Target, an armadillo repeat-containing protein from Cicadellinae: MFTTNERLKSRTGKNNVGRYEFLKQLTEEFKSTASPDAKHQVMANLANFSYDPINYEHLRSLGVLDIFLEHLTEEDVTLTRFALGGLCNLALDPENKEYINSSGGISQISNCLSSSCIETVQYAVTSLMFLMTAKYKDEITSDANIARMLELSHHPDKRIQNLAVIFLDDYCHRDQVHRMRSNVTTIPLPGSQAPTPQ

Starting binder, a nanobody (VHH): QVQLVESGGGLVQAGGSLRLSCAASGSISSIIQMGWYRQAPGKERELVAAIQLLIEPIYYADSVKGRFTISRDNAKNTVYLQMNSLKPEDTAVYYCAAIRLRSAELYWGQGTQVTVSS

Predicted starting complex, target first:
């Protein structure tokens, strides 16, 4: 059960809890609880608020972006999945995008490309596409990341395959991708195909 | 740039169902999330359901979970909100919204009234 406005009112005894106060109490609960199940539920709830851009100013002022960035370590696979899911949506906003990019987020998200959790890899590829600007393109499309995307373009999960191919075809320089394919072994992998652009 | 047109609102009895549609047109190739918001009289507009179009995670507000279903037609650039087991507290103007790649700016439809009588 996720924390809702109704649950929060019952836990605090207050009516008409505002959105900022609700988010503030969620963040305080995350920081103070020792319960792994409570941490998972609160993180999932915080990530759900990332679907609505109306919340972004509140999430920034409460330090939620830092909470998400701090939990991309794969130490707790469930927390990492929720944190990266939240960051993935937040990355659409220009102010959030700049904060994530300037706070070392590209490196942390790139490390998640190697996750054993299929959803985390999907969020990682998607987040790197959402974070793309001229200023950060070289870091996001590093040779290391392109090599990893080439591997992911052969992943058994179809969604990961498609995301990796979109990244390579639409977000990278064609000459750089071509060079990186030439640097990888020349043995073709079964089942790989370039997607048709939509 | 992006135009969103809602349809399907109306008057319905409590316990009944409605299906809202939202068709997107214009610069639609960059849309990465579509969703439904609602605004009851005297209340703030709230997100009811959303679908991200690349990896398709779905969000539902707790108040509608299990009763409402968001879906999309891949070929028609249209999202739907199937609303079942409607309650009087679901009465609101329902707005389709879209988010484009590289911006969190919300694009809005004109809204469609849903009224649930008891």
């Amino acid at each position: 059960m996720f924390t809702t406005n109704e649950r929060l009112k019952s836990r605090t005894g207050k009516n008409n809890v505002g959105r900022y106060e609700f988010l503030k109490q969620l963040t305080e609960e995350f920081k103070s609880t020792a319960s792994p199940d409570a941490k998972h539920q609160v993180m999932a709830n915080l990530a759900n608020f990332s679907y609505d851009p109306i919340n972004y100013e509140h999430l920034r002022s409460l330090g939620v972006l830092d909470i998400f960035l701090e939990h991309l370590t794969e130490e707790d696979v469930t927390l990492t999945r929720f944190a990266l899911g939240g960051l993935c949506n937040l990355a659409l906003d220009p102010e959030n995008k700049e904060y994530i990019n300037s706070s070392g987020g590209i490196s942390q998200i790139s490390n998640c490309l190697s996750s054993s959790c299929i959803e985390t890899v999907q969020y990682a590829v998607t987040s790197l596409m959402f974070l793309m600007t001229a200023k950060y393109k070289d870091e996001i499309t590093s040779d290391a990341n392109i090599a990893r995307m080439l591997e992911l373009s052969h992943h058994p999960d179809k969604r990961i395959q498609n995301l990796a191919v979109i990244f390579l075809d639409d977000y990278c320089h064609r000459d750089q991708v071509h060079r990186m394919r030439s640097n990888v072994t020349t043995i073709p992998l079964p089942g790989s195909q370039a997607p048709t652009p939509q | 740039q992006v135009q969103l047109v809602e349809s399907g609102g109306g008057l319905v009895q409590a316990g009944g169902s409605l299906r809202l549609s939202c068709a997107a047109s214009g610069s639609i190739s960059s849309i990465i999330q579509m969703g439904w918001y609602r605004q009851a009289p005297g209340k703030e507009r709230e997100l009811v359901a959303a679908i991200q179009l690349l990896i398709e995670p779905i969000y539902y507000a707790d108040s509608v979970k299990g009763r409402f279903t968001i879906s999309r037609d891949n070929a028609k650039n249209t999202v739907y909100l199937q609303m079942n087991s409607l309650k009087p507290e679901d009465t609101a103007v329902y707005y389709c919204a879209a988010i484009r790649l590289r911006s969190a700016e919300l694009y809005w439809g004109q809204g469609t009234q849903v009224t649930v009588s008891s």

The site was largely helical. Target Tyr51, Asp52 and Pro53 met the binder's framework and CDR loops, target Leu92 and Phe130 offered a hydrophobic surface, and target Tyr123 and Arg159 faced CDR2. Residues are numbered sequentially along each chain, not by an antibody scheme. All structures and effects on binding came from computation rather than experiment.

## Variant 1

Gln52Asn in CDR2 and Ser103Thr in CDR3 made the modelled interaction much weaker than in the starting design. Gln52 had hydrogen-bonded to target Asn89, and Ser103 had shared a backbone hydrogen bond with target Leu92. The shorter asparagine may have fallen out of reach, but the variant could not be placed reliably.

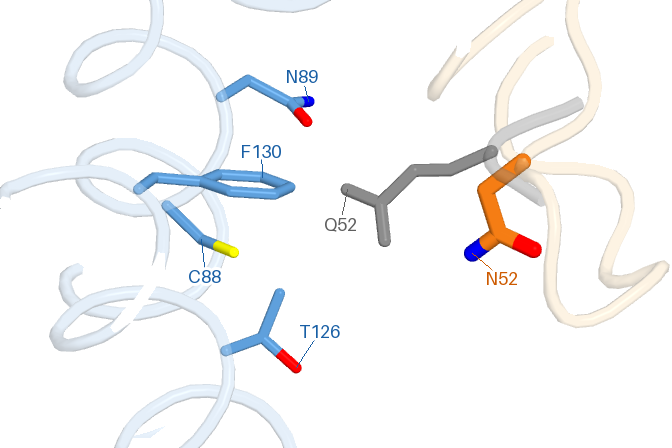
Gln52Asn overlaid on the earlier pose, with the old side chain gray, the new one orange, and target residues including Asn89 and Phe130 blue. Only one of the repeated predictions is pictured each time, with dashes for its possible hydrogen bonds; the text goes by what most predictions agree on, which may be fewer bonds.

## Variant 2

Gln33Leu in CDR1 with Leu101Phe in CDR3 was computed to be strongly unfavorable. Leucine could not replace the hydrogen bond from Gln33 to the target Tyr51 backbone. Phe101 extended beyond target Phe130 to Met129 and Tyr171, but nearby binder residues Ser103 and Ala104 lost contacts, suggesting that the losses outweighed the added packing.

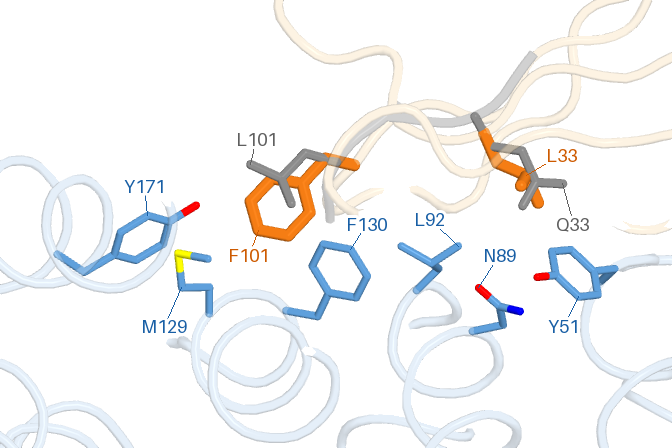
Leu101Phe and Gln33Leu with target Tyr51, Met129, Phe130 and Tyr171.

## Variant 3

With Ile58Thr in CDR2 and Leu106Gln in CDR3, the modelled interaction became stronger, and both mutations were carried forward. Residue 58 still only grazed target Tyr51, and residue 106 still rested against target Pro53. Both became more polar, but these unchanged contacts did not explain the gain.

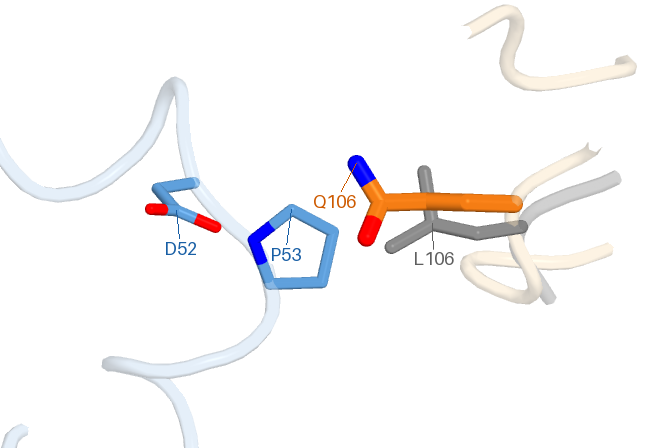
Leu106Gln beside target Asp52 and Pro53.

## Variant 4

Ile31Leu in CDR1 and Leu101Met left the modelled interaction about level with the best design so far, and neither was kept. Residue 31 had no stable target contact in either form. The flexible methionine reached target Met129 and Tyr171 as well as Phe130, without a net benefit for the pair.

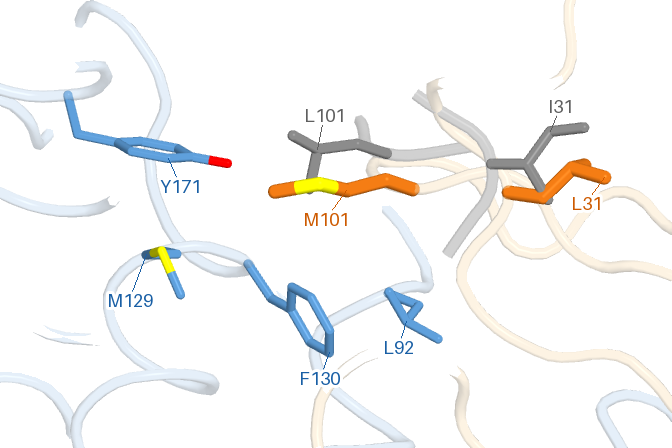
Leu101Met and Ile31Leu with target Met129, Phe130 and Tyr171.

## Variant 5

Combining Gln33Gly with Ile55Leu in CDR2 greatly weakened the modelled interaction. No dependable binding orientation emerged. Glycine removed the side chain that had bonded to the target Tyr51 backbone, a plausible cause, although reshaping residue 55 could also have disturbed its fit against target Gln122, Tyr123 and Thr126.

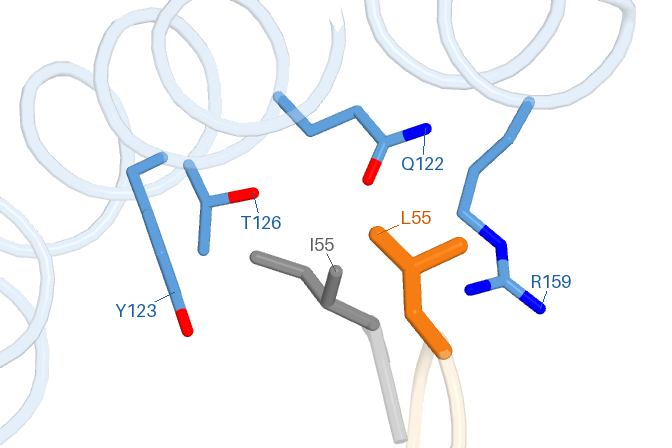
Ile55Leu superimposed on the earlier pose, near target Gln122, Tyr123 and Thr126.

## Variant 6

Ile32Val in CDR1 and Pro57Ser in CDR2 were computed to be favorable together and were retained. Valine lay against target Leu92 and Phe130, where isoleucine had met only Leu92. Proline had merely brushed target Tyr51 and Tyr123, whereas serine hydrogen-bonded to Tyr51. Binder Gln52 also gained contact with target Phe130, while binder Leu54 lost its packing against Leu163. Either mutation could have supplied the benefit.

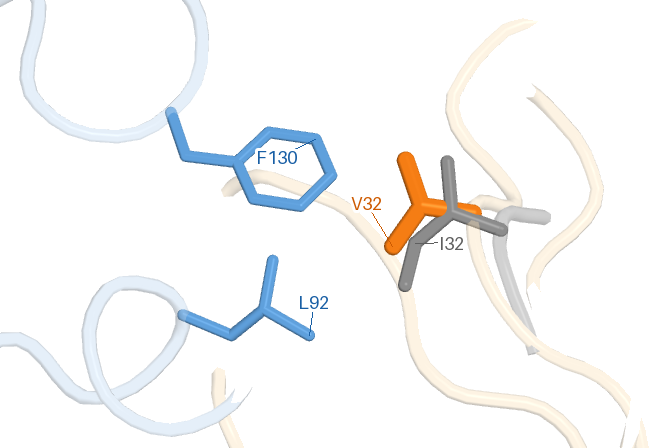
Ile32Val next to target Leu92 and Phe130.

## Variant 7

The CDR2 pair Ile55Ser and Glu56Phe was computed to be roughly neutral and was set aside. Serine kept contact with target Thr126 but lost Gln122, Tyr123 and a backbone hydrogen bond to Arg159. Phe56 replaced a salt bridge to that arginine with packing. New contacts from binder Gln52 and Ser57 to target Asn89 and Tyr123, respectively, may have compensated.

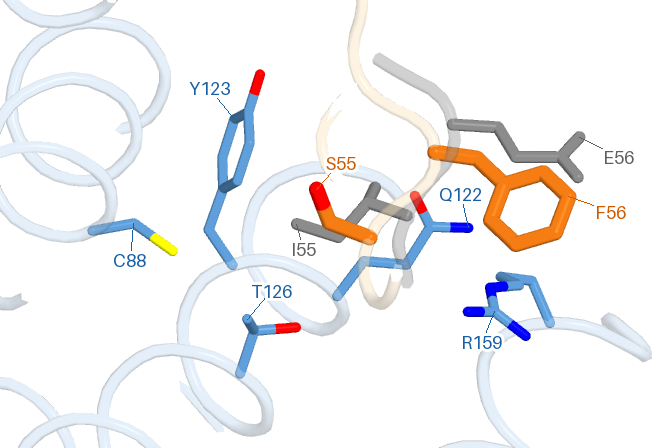
Ile55Ser and Glu56Phe with target Tyr123, Thr126 and Arg159.

## Variant 8

Val32Ala with Ile55Glu made little difference to the modelled interaction and was not adopted. Alanine still reached target Leu92 and Phe130. Glutamate held on to target Tyr123 and Thr126 but lost Gln122 and Arg159, a loss perhaps offset by binder Ser57 settling against Tyr123.

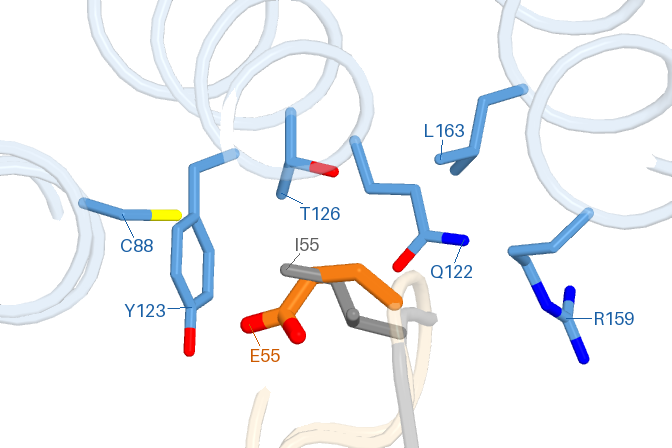
Ile55Glu among target Gln122, Tyr123, Thr126 and Arg159.

## Variant 9

Gln52Leu, Leu101Met and Ser103Thr together strengthened the modelled interaction, giving a new best design so far. Leu52 kept the contact with target Phe130, whose ring may suit a nonpolar partner better. Met101 added target Tyr171, residue 103 stayed marginal, and binder Ser57 gained a hydrogen bond to target Tyr123. The earlier neutral result with Leu101Met hinted at a role for Leu52, but no variant isolated it.

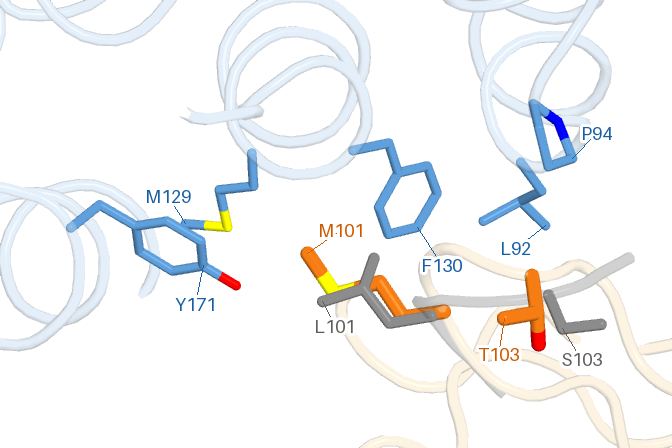
Leu101Met and Ser103Thr with target Leu92, Pro94, Phe130 and Tyr171.

## Variant 10

The modelled interaction became far weaker with Ala50Met in CDR2, Thr58Ile and Gln106Phe. Residues 50 and 58 kept their contacts with target Tyr51, and Phe106 added target Phe2 to Pro53. However, binder Gln33 traded its bond to the Tyr51 backbone for one to target Asn89, possibly because the larger methionine crowded this region.

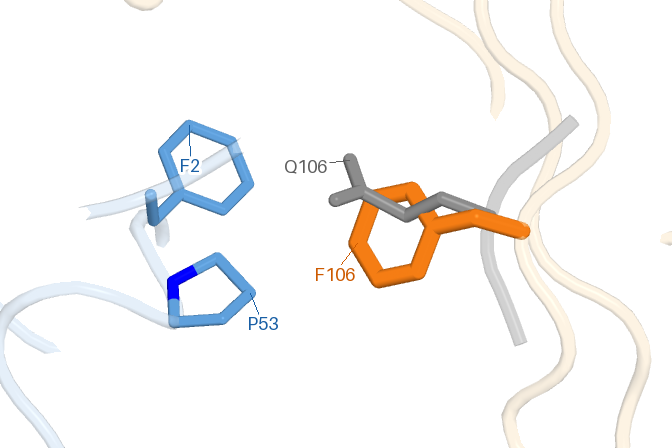
Gln106Phe beside target Phe2 and Pro53.

## Variant 11

Gln33Leu plus Ala50Ile was computed to be highly unfavorable. The binder's placement became uncertain, so new contacts could not be assigned. Both original residues had engaged target Tyr51, and losing the glutamine's hydrogen bond, adding branched bulk in place of alanine, or both may have spoiled that fit.

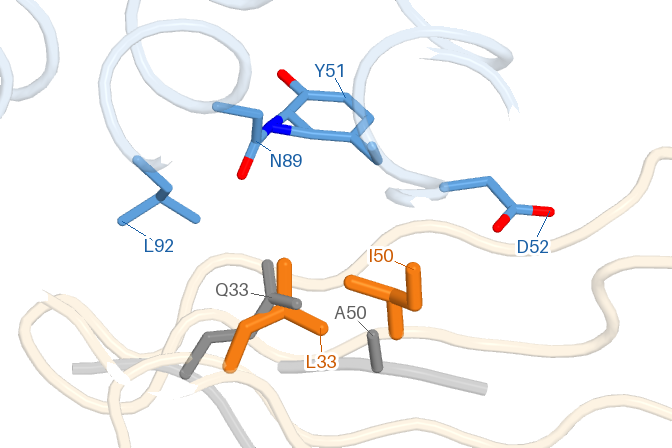
Gln33Leu and Ala50Ile with target Tyr51, Asp52, Asn89 and Leu92.

## Variant 12

Gln33Arg, Thr58Glu and Tyr59Leu weakened the modelled interaction sharply. Arginine kept the bond to the target Tyr51 backbone and added others to target Ser50, Tyr56 and Asn89. In CDR2, Glu58 remained peripheral, and Leu59 met target Asn48 and Tyr51 as tyrosine had. The contacts did not account for the decline, though burying a charge or losing an aromatic ring might have been costly.

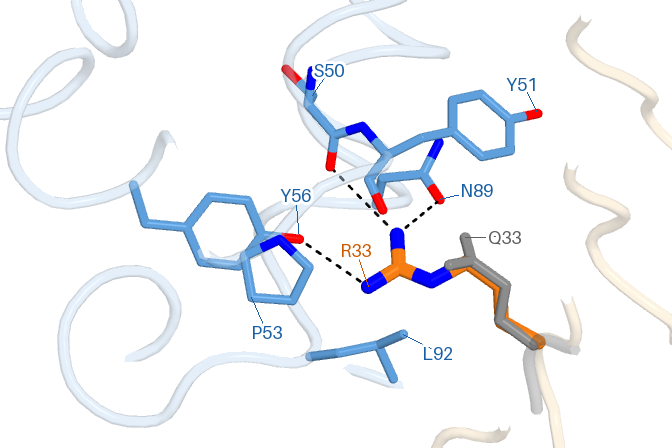
Gln33Arg among target Ser50, Tyr51, Tyr56 and Asn89.

## Variant 13

Ile55Leu with Met101Pro gave a weaker modelled interaction. Leucine preserved isoleucine's contacts and added target Thr126. Proline gained a backbone hydrogen bond to target Lys97 but gave up Phe130 and Tyr171, while binder Ser57 lost its hold on target Tyr123. The lost packing against these aromatic residues was a likely contributor.

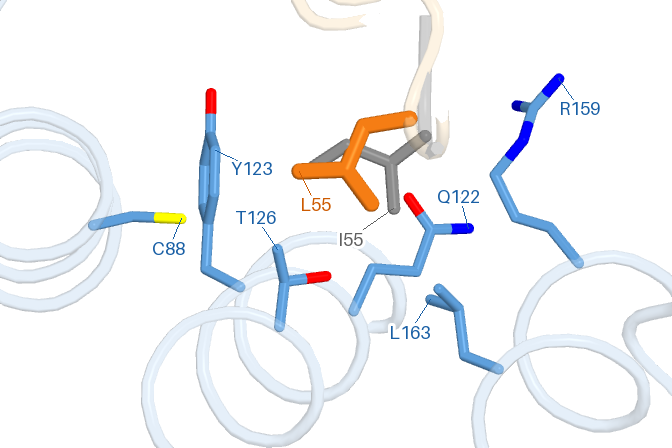
Ile55Leu with target Gln122, Tyr123, Thr126 and Leu163.

## Variant 14

After Glu56Phe and Ser57Met, the modelled interaction was essentially unchanged, and neither was retained. The binder shifted, losing the salt bridge to target Arg159 and serine's hydrogen bonds to target Tyr51 and Tyr123. Methionine instead lay along target Glu119, Gln122 and Tyr123, so packing may have substituted for polar contacts.

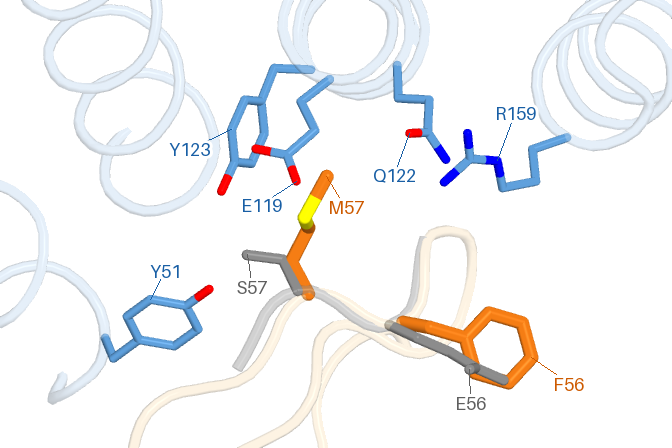
Ser57Met and Glu56Phe with target Glu119, Gln122, Tyr123 and Arg159.

## Variant 15

Leu52Phe and Leu54Arg in CDR2, with Arg102Lys in CDR3, were computed to be unfavorable. Phe52 spread beyond target Phe130 to Tyr51, Cys88 and Asn89. At formerly marginal positions, Arg54 pressed against target Leu163 and Ile166, and the Lys102 backbone bonded to target Lys97. Yet binder Gln33 again switched from the Tyr51 backbone to Asn89, perhaps displaced by the new ring.

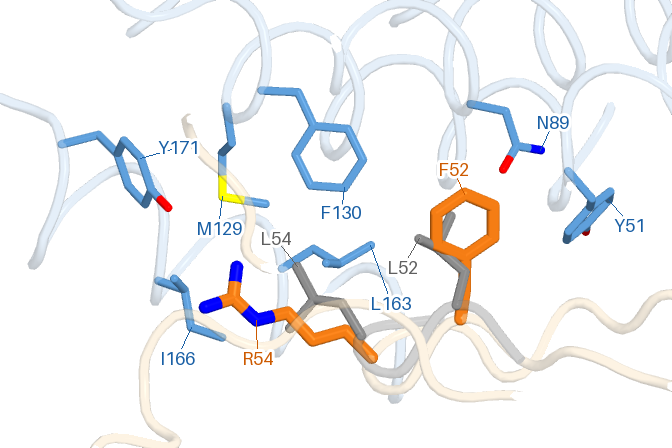
Leu52Phe and Leu54Arg with target Tyr51, Asn89, Phe130, Leu163 and Ile166.

## Variant 16

Arg102Leu and Ala104Leu in CDR3 left the modelled interaction much weaker. Arg102 had only skimmed the target, while Ala104 had sat against target Leu92. Leucine may have been too large there, but without a trustworthy model of the complex the cause remained open.

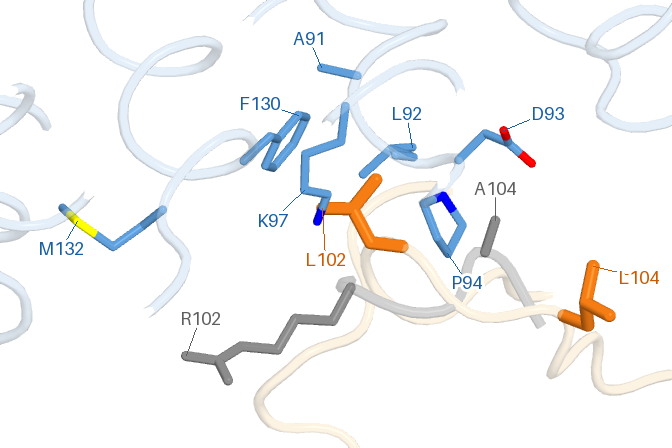
Arg102Leu and Ala104Leu overlaid on the earlier pose, near target Leu92, Pro94 and Lys97.

## Final design and target preferences

Variant 9 was the best overall, with a far stronger modelled interaction than the start and a confidently predicted interface. It carried Ile32Val, Gln52Leu, Pro57Ser, Ile58Thr, Leu101Met, Ser103Thr and Leu106Gln.

Final sequence: QVQLVESGGGLVQAGGSLRLSCAASGSISSIVQMGWYRQAPGKERELVAAILLLIESTYYADSVKGRFTISRDNAKNTVYLQMNSLKPEDTAVYYCAAIRMRTAEQYWGQGTQVTVSS

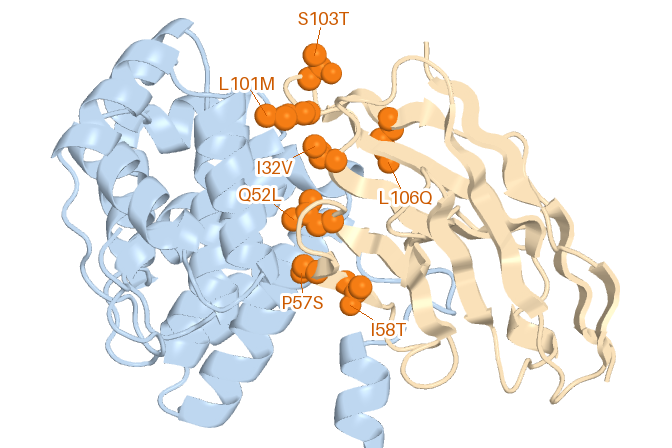
The final complex, with the target pale blue, the binder pale orange and side chains that differ from the start as orange spheres.

The predictions favored glutamine at binder position 33, hydrogen-bonded to the target Tyr51 backbone. Every variant that replaced it or lost that bond fared worse, although all carried several mutations. Binder Tyr37, Leu47, Ala50, Tyr59, Ile99 and Gln106 surrounded target residues 51 to 53. Small to medium nonpolar side chains at binder positions 32, 52, 101 and 104 suited the surface formed by target Leu92, Phe130 and Tyr171, while polar residues at 57, 58 and 106 accompanied gains. Binder positions 55 to 57 tolerated varied chemistry when other contacts formed.

The predictions disfavored combinations with extra bulk at binder positions 50 or 104, an aromatic ring or asparagine at 52, or proline at 101. Added contacts did not rescue any variant that lost the bond from Gln33 to the target Tyr51 backbone.